The target is an archaeal protein of the ribosomal L7Ae/L30e/S12e/Gadd45 family. Its site is a short helix and the loops around it, where small nonpolar side chains lie among charged ones. The binder was a 117-residue nanobody, numbered here sequentially rather than by an antibody scheme.

Target sequence: MIENLQKALKENKLVFGTKESLKSIKTGKAKEVFLAKNIDEEVKEEVEKYAKIEGIKVNILEKDNVELGALCKKPFSISVLCY

Starting nanobody: QVQLVESGGGLVQPGGSLRLSCAASRSLSGVKYVGWYRQAPGKERESVASHWDGEGPDYADSVKGRFTISRDNAKNTVYLQMNSLKPEDTAVYYCTTLDRETSRLSWGQGTQVTVSS

Predicted starting complex, target first:
Amino acid sequence: MIENLQKALKENKLVFGTKESLKSIKTGKAKEVFLAKNIDEEVKEEVEKYAKIEGIKVNILEKDNVELGALCKKPFSISVLCY
Amino acid sequence: QVQLVESGGGLVQPGGSLRLSCAASRSLSGVKYVGWYRQAPGKERESVASHWDGEGPDYADSVKGRFTISRDNAKNTVYLQMNSLKPEDTAVYYCTTLDRETSRLSWGQGTQVTVSS
Repeated sequence: MIENLQKALKENKLVFGTKESLKSIKTGKAKEVFLAKNIDEEVKEEVEKYAKIEGIKVNILEKDNVELGALCKKPFSISVLCY
Repeated sequence: QVQLVESGGGLVQPGGSLRLSCAASRSLSGVKYVGWYRQAPGKERESVASHWDGEGPDYADSVKGRFTISRDNAKNTVYLQMNSLKPEDTAVYYCTTLDRETSRLSWGQGTQVTVSS
């Protein structure tokens, strides 16, 4: 789970953020989606809805959005990301 | 909230070394994450070095092998040892940590590092 995220980070394959991730999900480009532990319920429901339609795996991480941003070496919080 | 104060910056010639210090106002024991970022004029803040508890340190490709992150919990201080400095390392360097009280990243005010060509 987290291993695939870290691999994608090293390979520069990650899409960061809710807007860009949803675009990748809806166009069928996303392979796997990761959600922060503290994701907003409305955002979670929207992501899960489109990921289910496209058959894309969704993972809810044990890291909150601040931790996920730091893990991805960004100075900002990240709630949704995919590759 | 934890307060962070960076020091040790300055002017150095290419090839030189500096050690940056980041003093924390409270204990760093049990802190999951400490990191160093830098921001050059006209650029966005970028990760330089990070350390997650239970994992080894990680570095930006541009500094790997030259920079070392460490910490001394007895002194509540995080360090960045910078060797073989290059003009492109010129930036304001910021330390950061996960603040247990706020559940947010806390940032220092930064320390200027200038590598003259």

All structures and binding effects here were computed, and none has been tested experimentally.

At the start, the nanobody's Tyr33, Trp52, Leu98 and Leu105 covered the target helix at Val66, Glu67, Ala70 and Leu71. Framework residues Tyr37, Ser47 and Trp107 met the target loop from Lys73 to Pro75, while Lys32 and Asp58 formed salt bridges with target Glu67 and Lys73, respectively. Each step changed the template, meaning the best nanobody so far.

The first step was p.Leu105Phe in CDR3, where leucine touched only target Val66. The predicted grip tightened greatly, and this became the template. Phenylalanine reached target Val66, Ala70, Pro75 and Phe76, probably filling a nonpolar hollow between helix and loop. Nearby, binder Leu98 gained target Ala70, Arg100 paired with target Asp64, and Ser103 hydrogen-bonded to target Asn65.

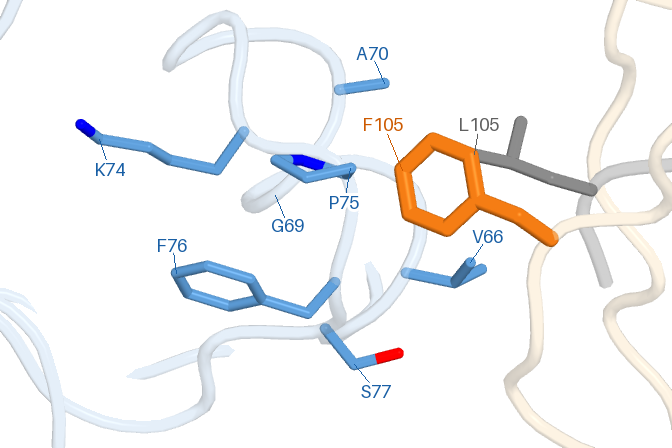
The p.Leu105Phe change beside target Val66, Ala70, Pro75 and Phe76, with the old side chain gray, the new one orange and target residues blue. Dashes in these pictures mark polar contacts in a single prediction; the description keeps to bonds found in a majority of the models.

Next came p.Tyr33Ile/p.Ser103Gln/p.Arg104Phe. In CDR1, Tyr33 rested on target Ala70; in CDR3, Ser103 hydrogen-bonded to target Asn65 and Ser77, and Arg104 grazed Val66 and Ser77. The binder ended up with far worse predicted binding. Ile33 touched target Glu67 and Ala70, but Gln103 kept neither hydrogen bond, and binder Phe105 lost target Val66. These losses may have mattered, though no single change could be blamed.

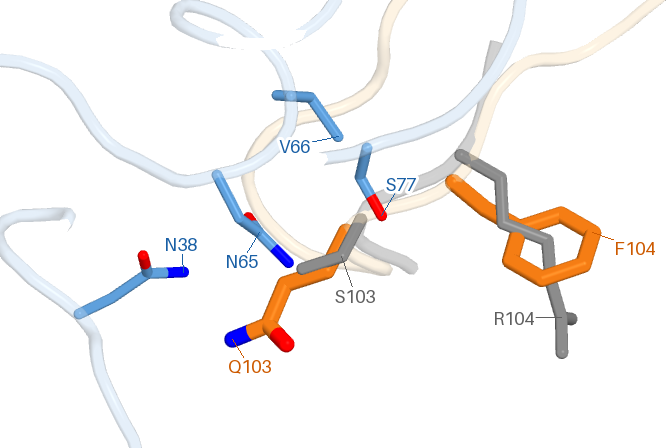
The p.Ser103Gln/p.Arg104Phe changes near target Asn65, Val66 and Ser77.

The change p.Leu98Met replaced a CDR3 leucine lying against target Val66, Glu67 and Ala70. It rendered the binder less potent in the prediction and was dropped. Methionine lost Ala70, and binder Ser103 lost its bond to target Asn65. Branched leucine apparently fitted these surroundings better.

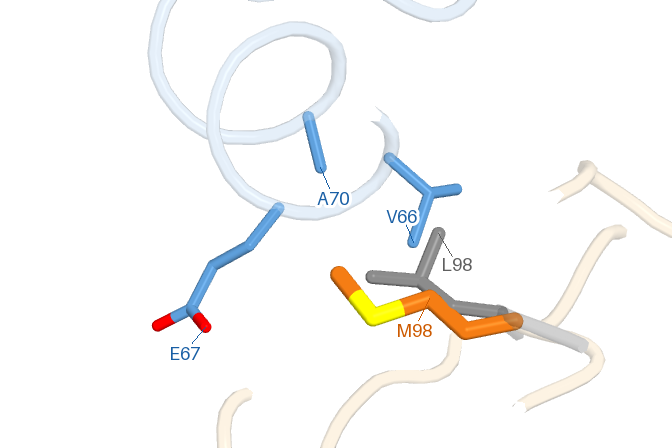
The p.Leu98Met change beside target Val66, Glu67 and Ala70.

Consider p.Ser50Asn/p.Trp52Phe/p.Ser103Arg. In CDR2, Ser50 had no stable contact and Trp52 covered target Glu67, Ala70 and Leu71, while Ser103 bonded to target Asn65 and Ser77. The set improved predicted binding and became the template. Asn50 hydrogen-bonded to the backbone of target Ala70, Phe52 kept the tryptophan's partners, and Arg103 bonded to target Asn38 and Asn65. Binder Tyr33 spread onto target Val66 and Glu67, and Glu55 paired with target Lys63, although Leu98 lost target Glu67 and Ala70 and Arg100 lost its salt bridge. The new polar contacts plausibly helped, but the credit belonged to the group.

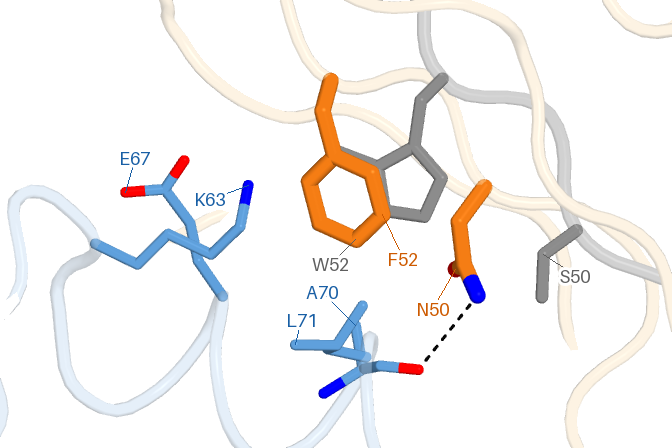
The p.Trp52Phe/p.Ser50Asn changes near target Glu67, Ala70 and Leu71.

The step p.Thr97Leu/p.Arg104His/p.Phe105Met altered two CDR3 residues that only brushed target Val66, along with the ring in the hollow. Against the template, predicted binding was far weaker. No reliable bound arrangement emerged. Losing the ring was a reasonable suspect, though it was not isolated here.

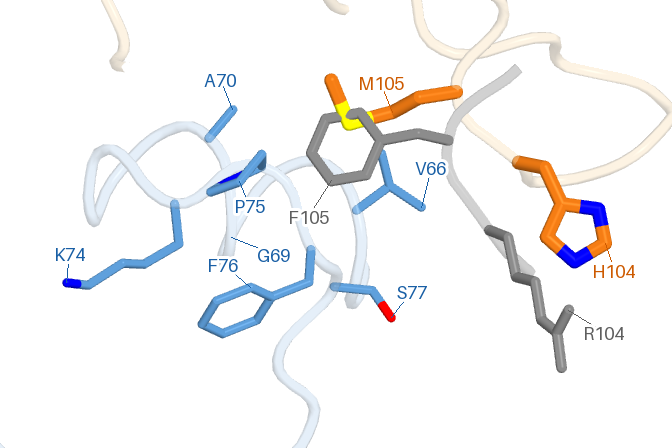
The p.Phe105Met/p.Arg104His changes near target Val66, Ala70, Pro75 and Phe76.

In the p.Phe105Ser variant, only that ring, touching target Val66, Ala70, Pro75 and Phe76, was replaced. Predicted recognition was far poorer, and the complex could not be modeled with confidence. Small, polar serine presumably left the hollow empty.

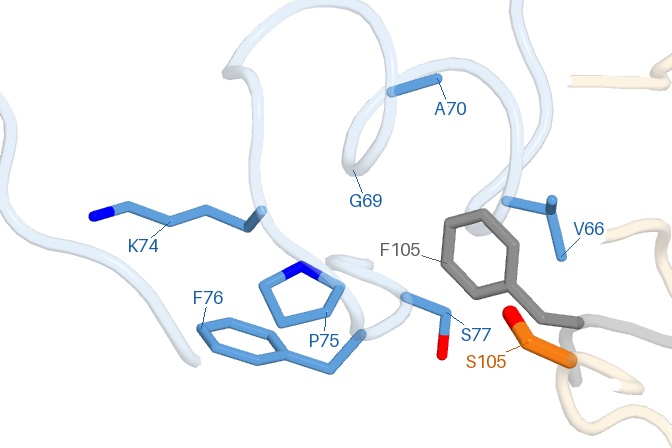
The p.Phe105Ser change beside target Val66, Ala70, Pro75 and Phe76.

The binder was then altered by p.Tyr33Ser/p.Asn50Asp/p.Glu55Tyr. Tyr33 had covered target Val66, Glu67 and Ala70, Asn50 had bonded to the Ala70 backbone, and Glu55 had paired with target Lys63. The modeled grip loosened greatly, leaving no dependable placement. Serine offers little surface, aspartate normally cannot donate a hydrogen bond, and tyrosine lacks a charge, so any of them could have contributed.

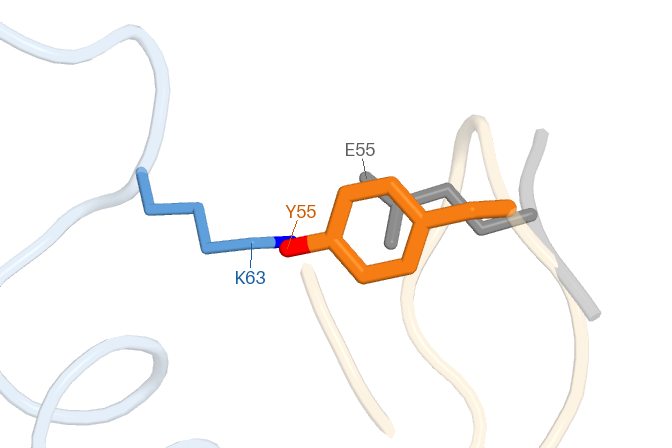
The p.Glu55Tyr change near target Lys63, with the variant laid onto the template's pose.

As for p.Leu98Met, it was tried again on the current template, where leucine now touched target Asp64 and Val66. The binder ended up with better predicted binding, and methionine was carried forward. It touched the same two residues, so the contacts did not explain the gain. Perhaps its flexible chain suited the rearranged neighborhood, where leucine no longer had an Ala70 contact to lose.

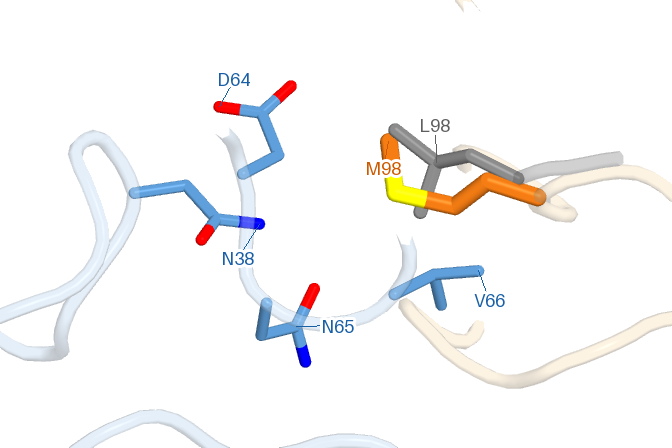
The p.Leu98Met change beside target Asp64 and Val66.

The change p.Tyr59Glu replaced a CDR2 tyrosine that just skimmed target Lys73. It left the binder about equally potent in the prediction, and the template kept tyrosine. Glutamate found no lasting partner, suggesting that this side chain offered the target little directly.

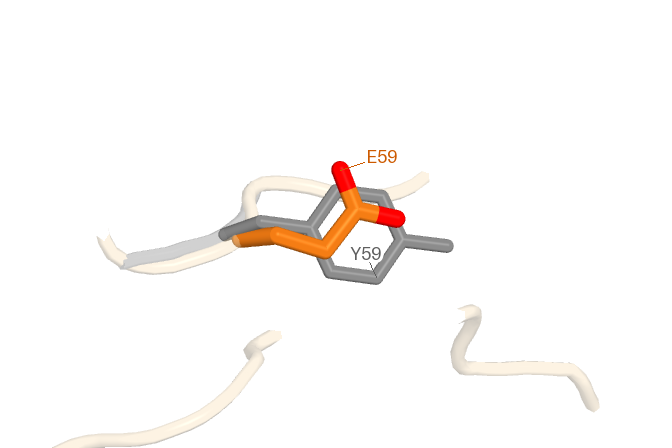
The p.Tyr59Glu change, with no target residue close enough to draw.

Take p.Arg104Trp, at a position making only glancing contact with target Val66. It worsened predicted binding. Tryptophan made the same marginal contact, so the extra bulk bought nothing, and the reason for the decline was unclear.

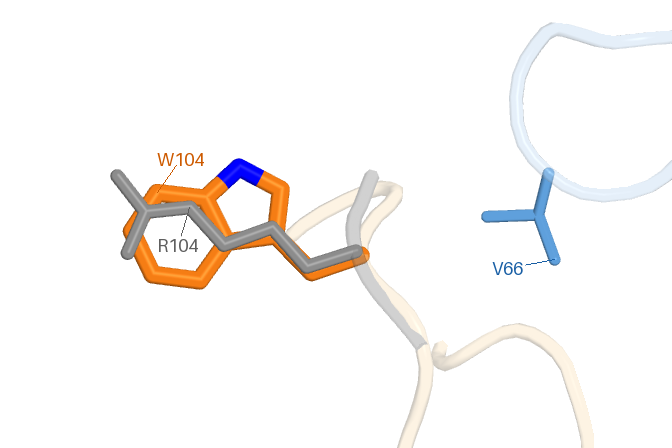
The p.Arg104Trp change near target Val66.

The step p.Tyr33Asp/p.Glu55His/p.Arg104Phe replaced the ring over target Val66, Glu67 and Ala70, the partner of target Lys63, and that peripheral arginine. Compared with the template, computed binding was far weaker, with no trustworthy docking. Aspartate near target Glu67 may have been repelled, but the other changes clouded that reading.

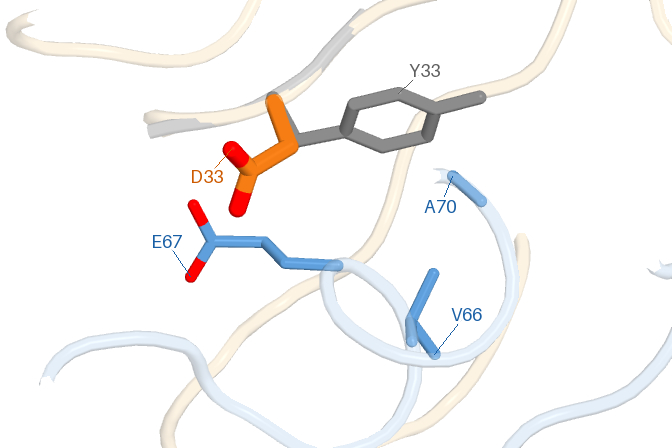
The p.Tyr33Asp change near target Val66, Glu67 and Ala70, with the variant laid onto the template's pose.

The p.Phe105Trp variant enlarged the ring between target Val66, Ala70, Pro75 and Phe76. Its predicted recognition was far poorer. Tryptophan kept all four partners and added a hydrogen bond to target Ser77, so lost contacts were not the explanation. The double ring may have been too large to sit comfortably.

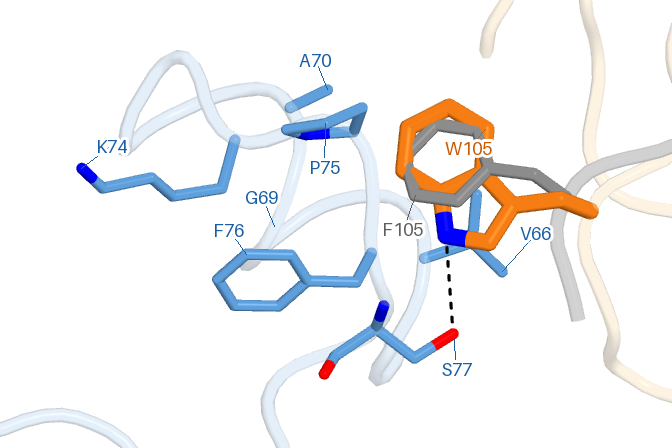
The p.Phe105Trp change beside target Val66, Ala70, Pro75, Phe76 and Ser77.

With p.Tyr59Gly, the binder gave up the side chain that skimmed target Lys73. Its predicted grip loosened greatly, and no convincing complex was found. Since glutamate had been tolerated, the likelier cause was glycine's flexibility unsettling the nanobody's own structure.

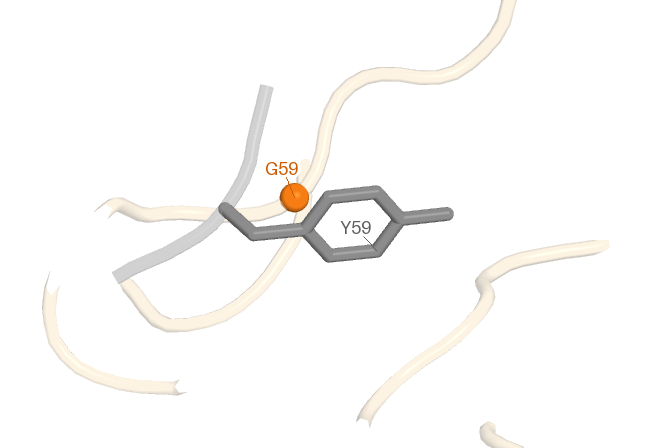
The p.Tyr59Gly change, with no target residue near enough to show.

As for p.Phe105Tyr, it added a hydroxyl to the ring touching target Val66, Ala70, Pro75 and Phe76. Predicted binding ended up worse. Tyrosine hydrogen-bonded to the backbones of target Ala70 and Lys74 but no longer nestled against Ala70, and binder Tyr33 lost target Glu67. The new bonds seemingly did not repay the disturbed fit.

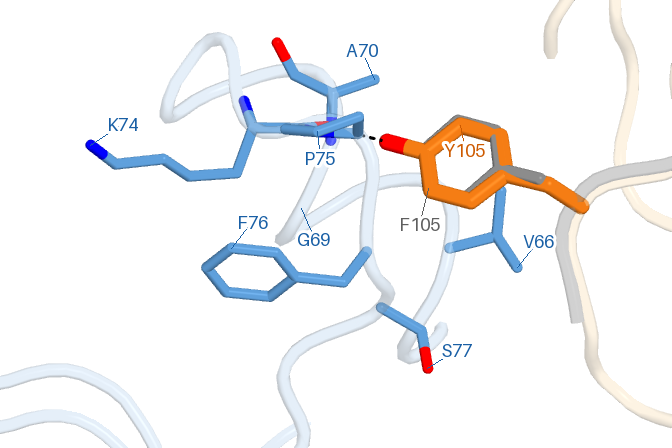
The p.Phe105Tyr change beside target Val66, Ala70, Lys74, Pro75 and Phe76.

The change p.Lys32Phe removed a CDR1 lysine that bridged target Asp64 and Glu67, despite the like charge of target Lys37 nearby. It rendered the binder far less potent in the prediction, and its position became uncertain. An uncharged ring could not replace those salt bridges, which probably helped anchor the nanobody.

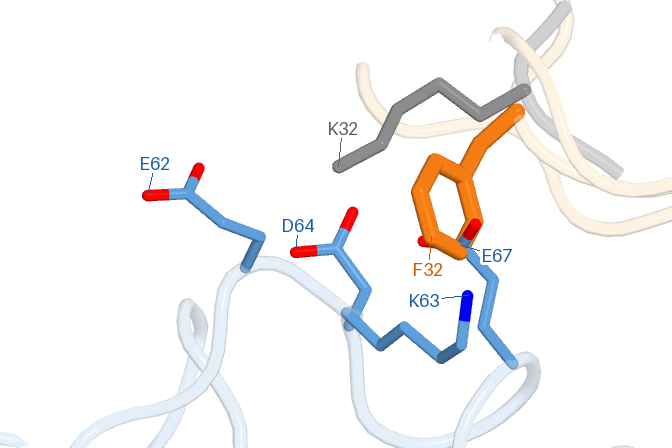
The p.Lys32Phe change near target Asp64 and Glu67, with the variant laid onto the template's pose.

Now consider p.Glu55Trp, at the CDR2 residue paired with target Lys63. It worsened modeled binding. Tryptophan lay against target Ile2, Lys63 and Leu71, but this wider contact was apparently worth less than the charge pair.

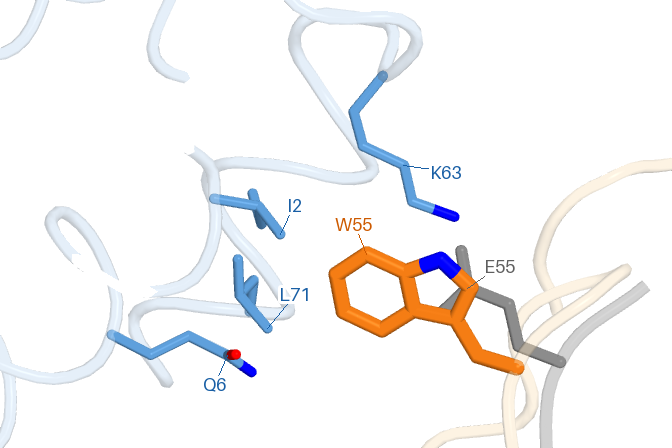
The p.Glu55Trp change beside target Ile2, Lys63 and Leu71.

The step p.Lys32Arg/p.Phe52Trp/p.Arg103Asn replaced the lysine bridging target Asp64 and Glu67, the ring on target Glu67, Ala70 and Leu71, and an arginine that held target Asn38, Asn65 and, in this template, Asp40. Predicted binding was far weaker than the template's. The nanobody sat differently: Arg32 had no consistent partner, Trp52 touched target Leu71 and Lys73, and Asn103 bonded through its backbone to target Lys63. Which change drove the shift remained unknown.

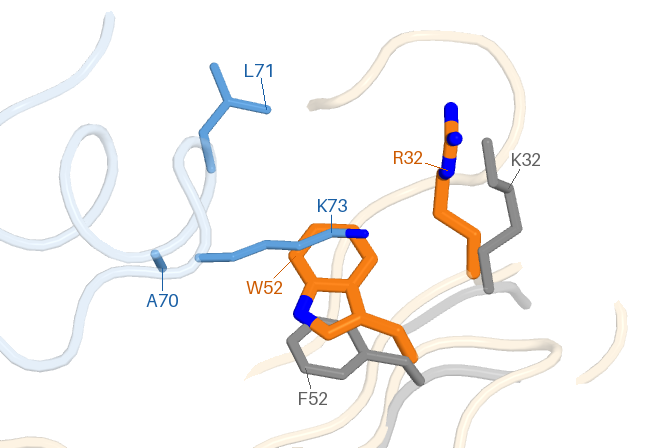
The p.Phe52Trp/p.Lys32Arg changes near target Ala70, Leu71 and Lys73, with the old binder laid onto the new pose.

The p.Tyr33His/p.Phe52Lys/p.Met98Tyr variant replaced three residues that together covered target Asp64, Val66, Glu67, Ala70 and Leu71. Predicted recognition was far poorer, and no credible bound position emerged. The more polar side chains may collectively have spoiled the fit over the helix.

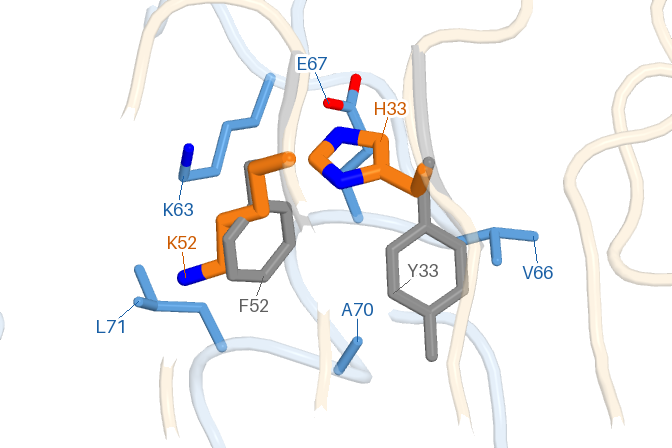
The p.Phe52Lys/p.Tyr33His changes near target Val66, Glu67, Ala70 and Leu71, with the variant laid onto the template's pose.

The best design overall carried p.Ser50Asn/p.Trp52Phe/p.Leu98Met/p.Ser103Arg/p.Leu105Phe. It had a confidently modeled interface and was predicted to bind far better than the starting nanobody.

Final nanobody: QVQLVESGGGLVQPGGSLRLSCAASRSLSGVKYVGWYRQAPGKERESVANHFDGEGPDYADSVKGRFTISRDNAKNTVYLQMNSLKPEDTAVYYCTTMDRETRRFSWGQGTQVTVSS

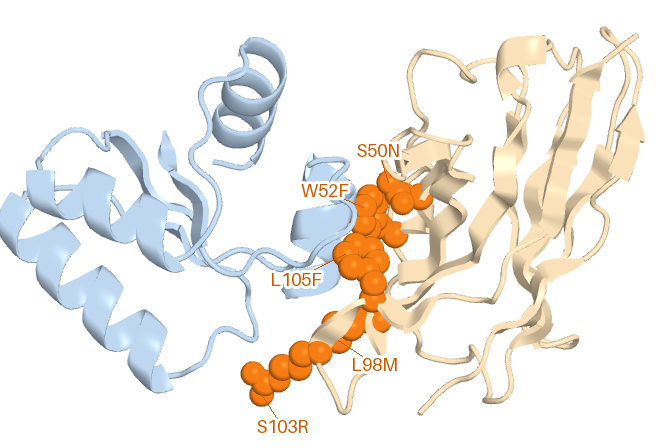
The whole final complex, with the target pale blue, the binder pale orange and side chains that differ from the start as orange spheres.

For this target, the predictions favored a snug nonpolar center ringed by matched charges. The clearest preference was phenylalanine at binder position 105, between target Val66, Ala70, Pro75 and Phe76; smaller, larger and hydroxyl-bearing alternatives all fared worse. Aromatic Tyr33 and Phe52 covered the helix, though they were only ever changed in groups, and methionine at 98 helped only after other positions had changed. Framework Tyr37, Ser47 and Trp107, never varied, held the neighboring target loop.

Around that center, the models favored binder Lys32 facing target Asp64 and Glu67, and an acid at 55 facing target Lys63. The best design also paired Asp58 with target Lys73, Arg103 with target Asp40, and Asn50 with the target Ala70 backbone, although none was tested alone. The predictions argued against trading salt bridges for aromatic bulk, placing tryptophan at 104 or glycine at 59, and pursuing extra hydrogen bonds at the expense of the central fit.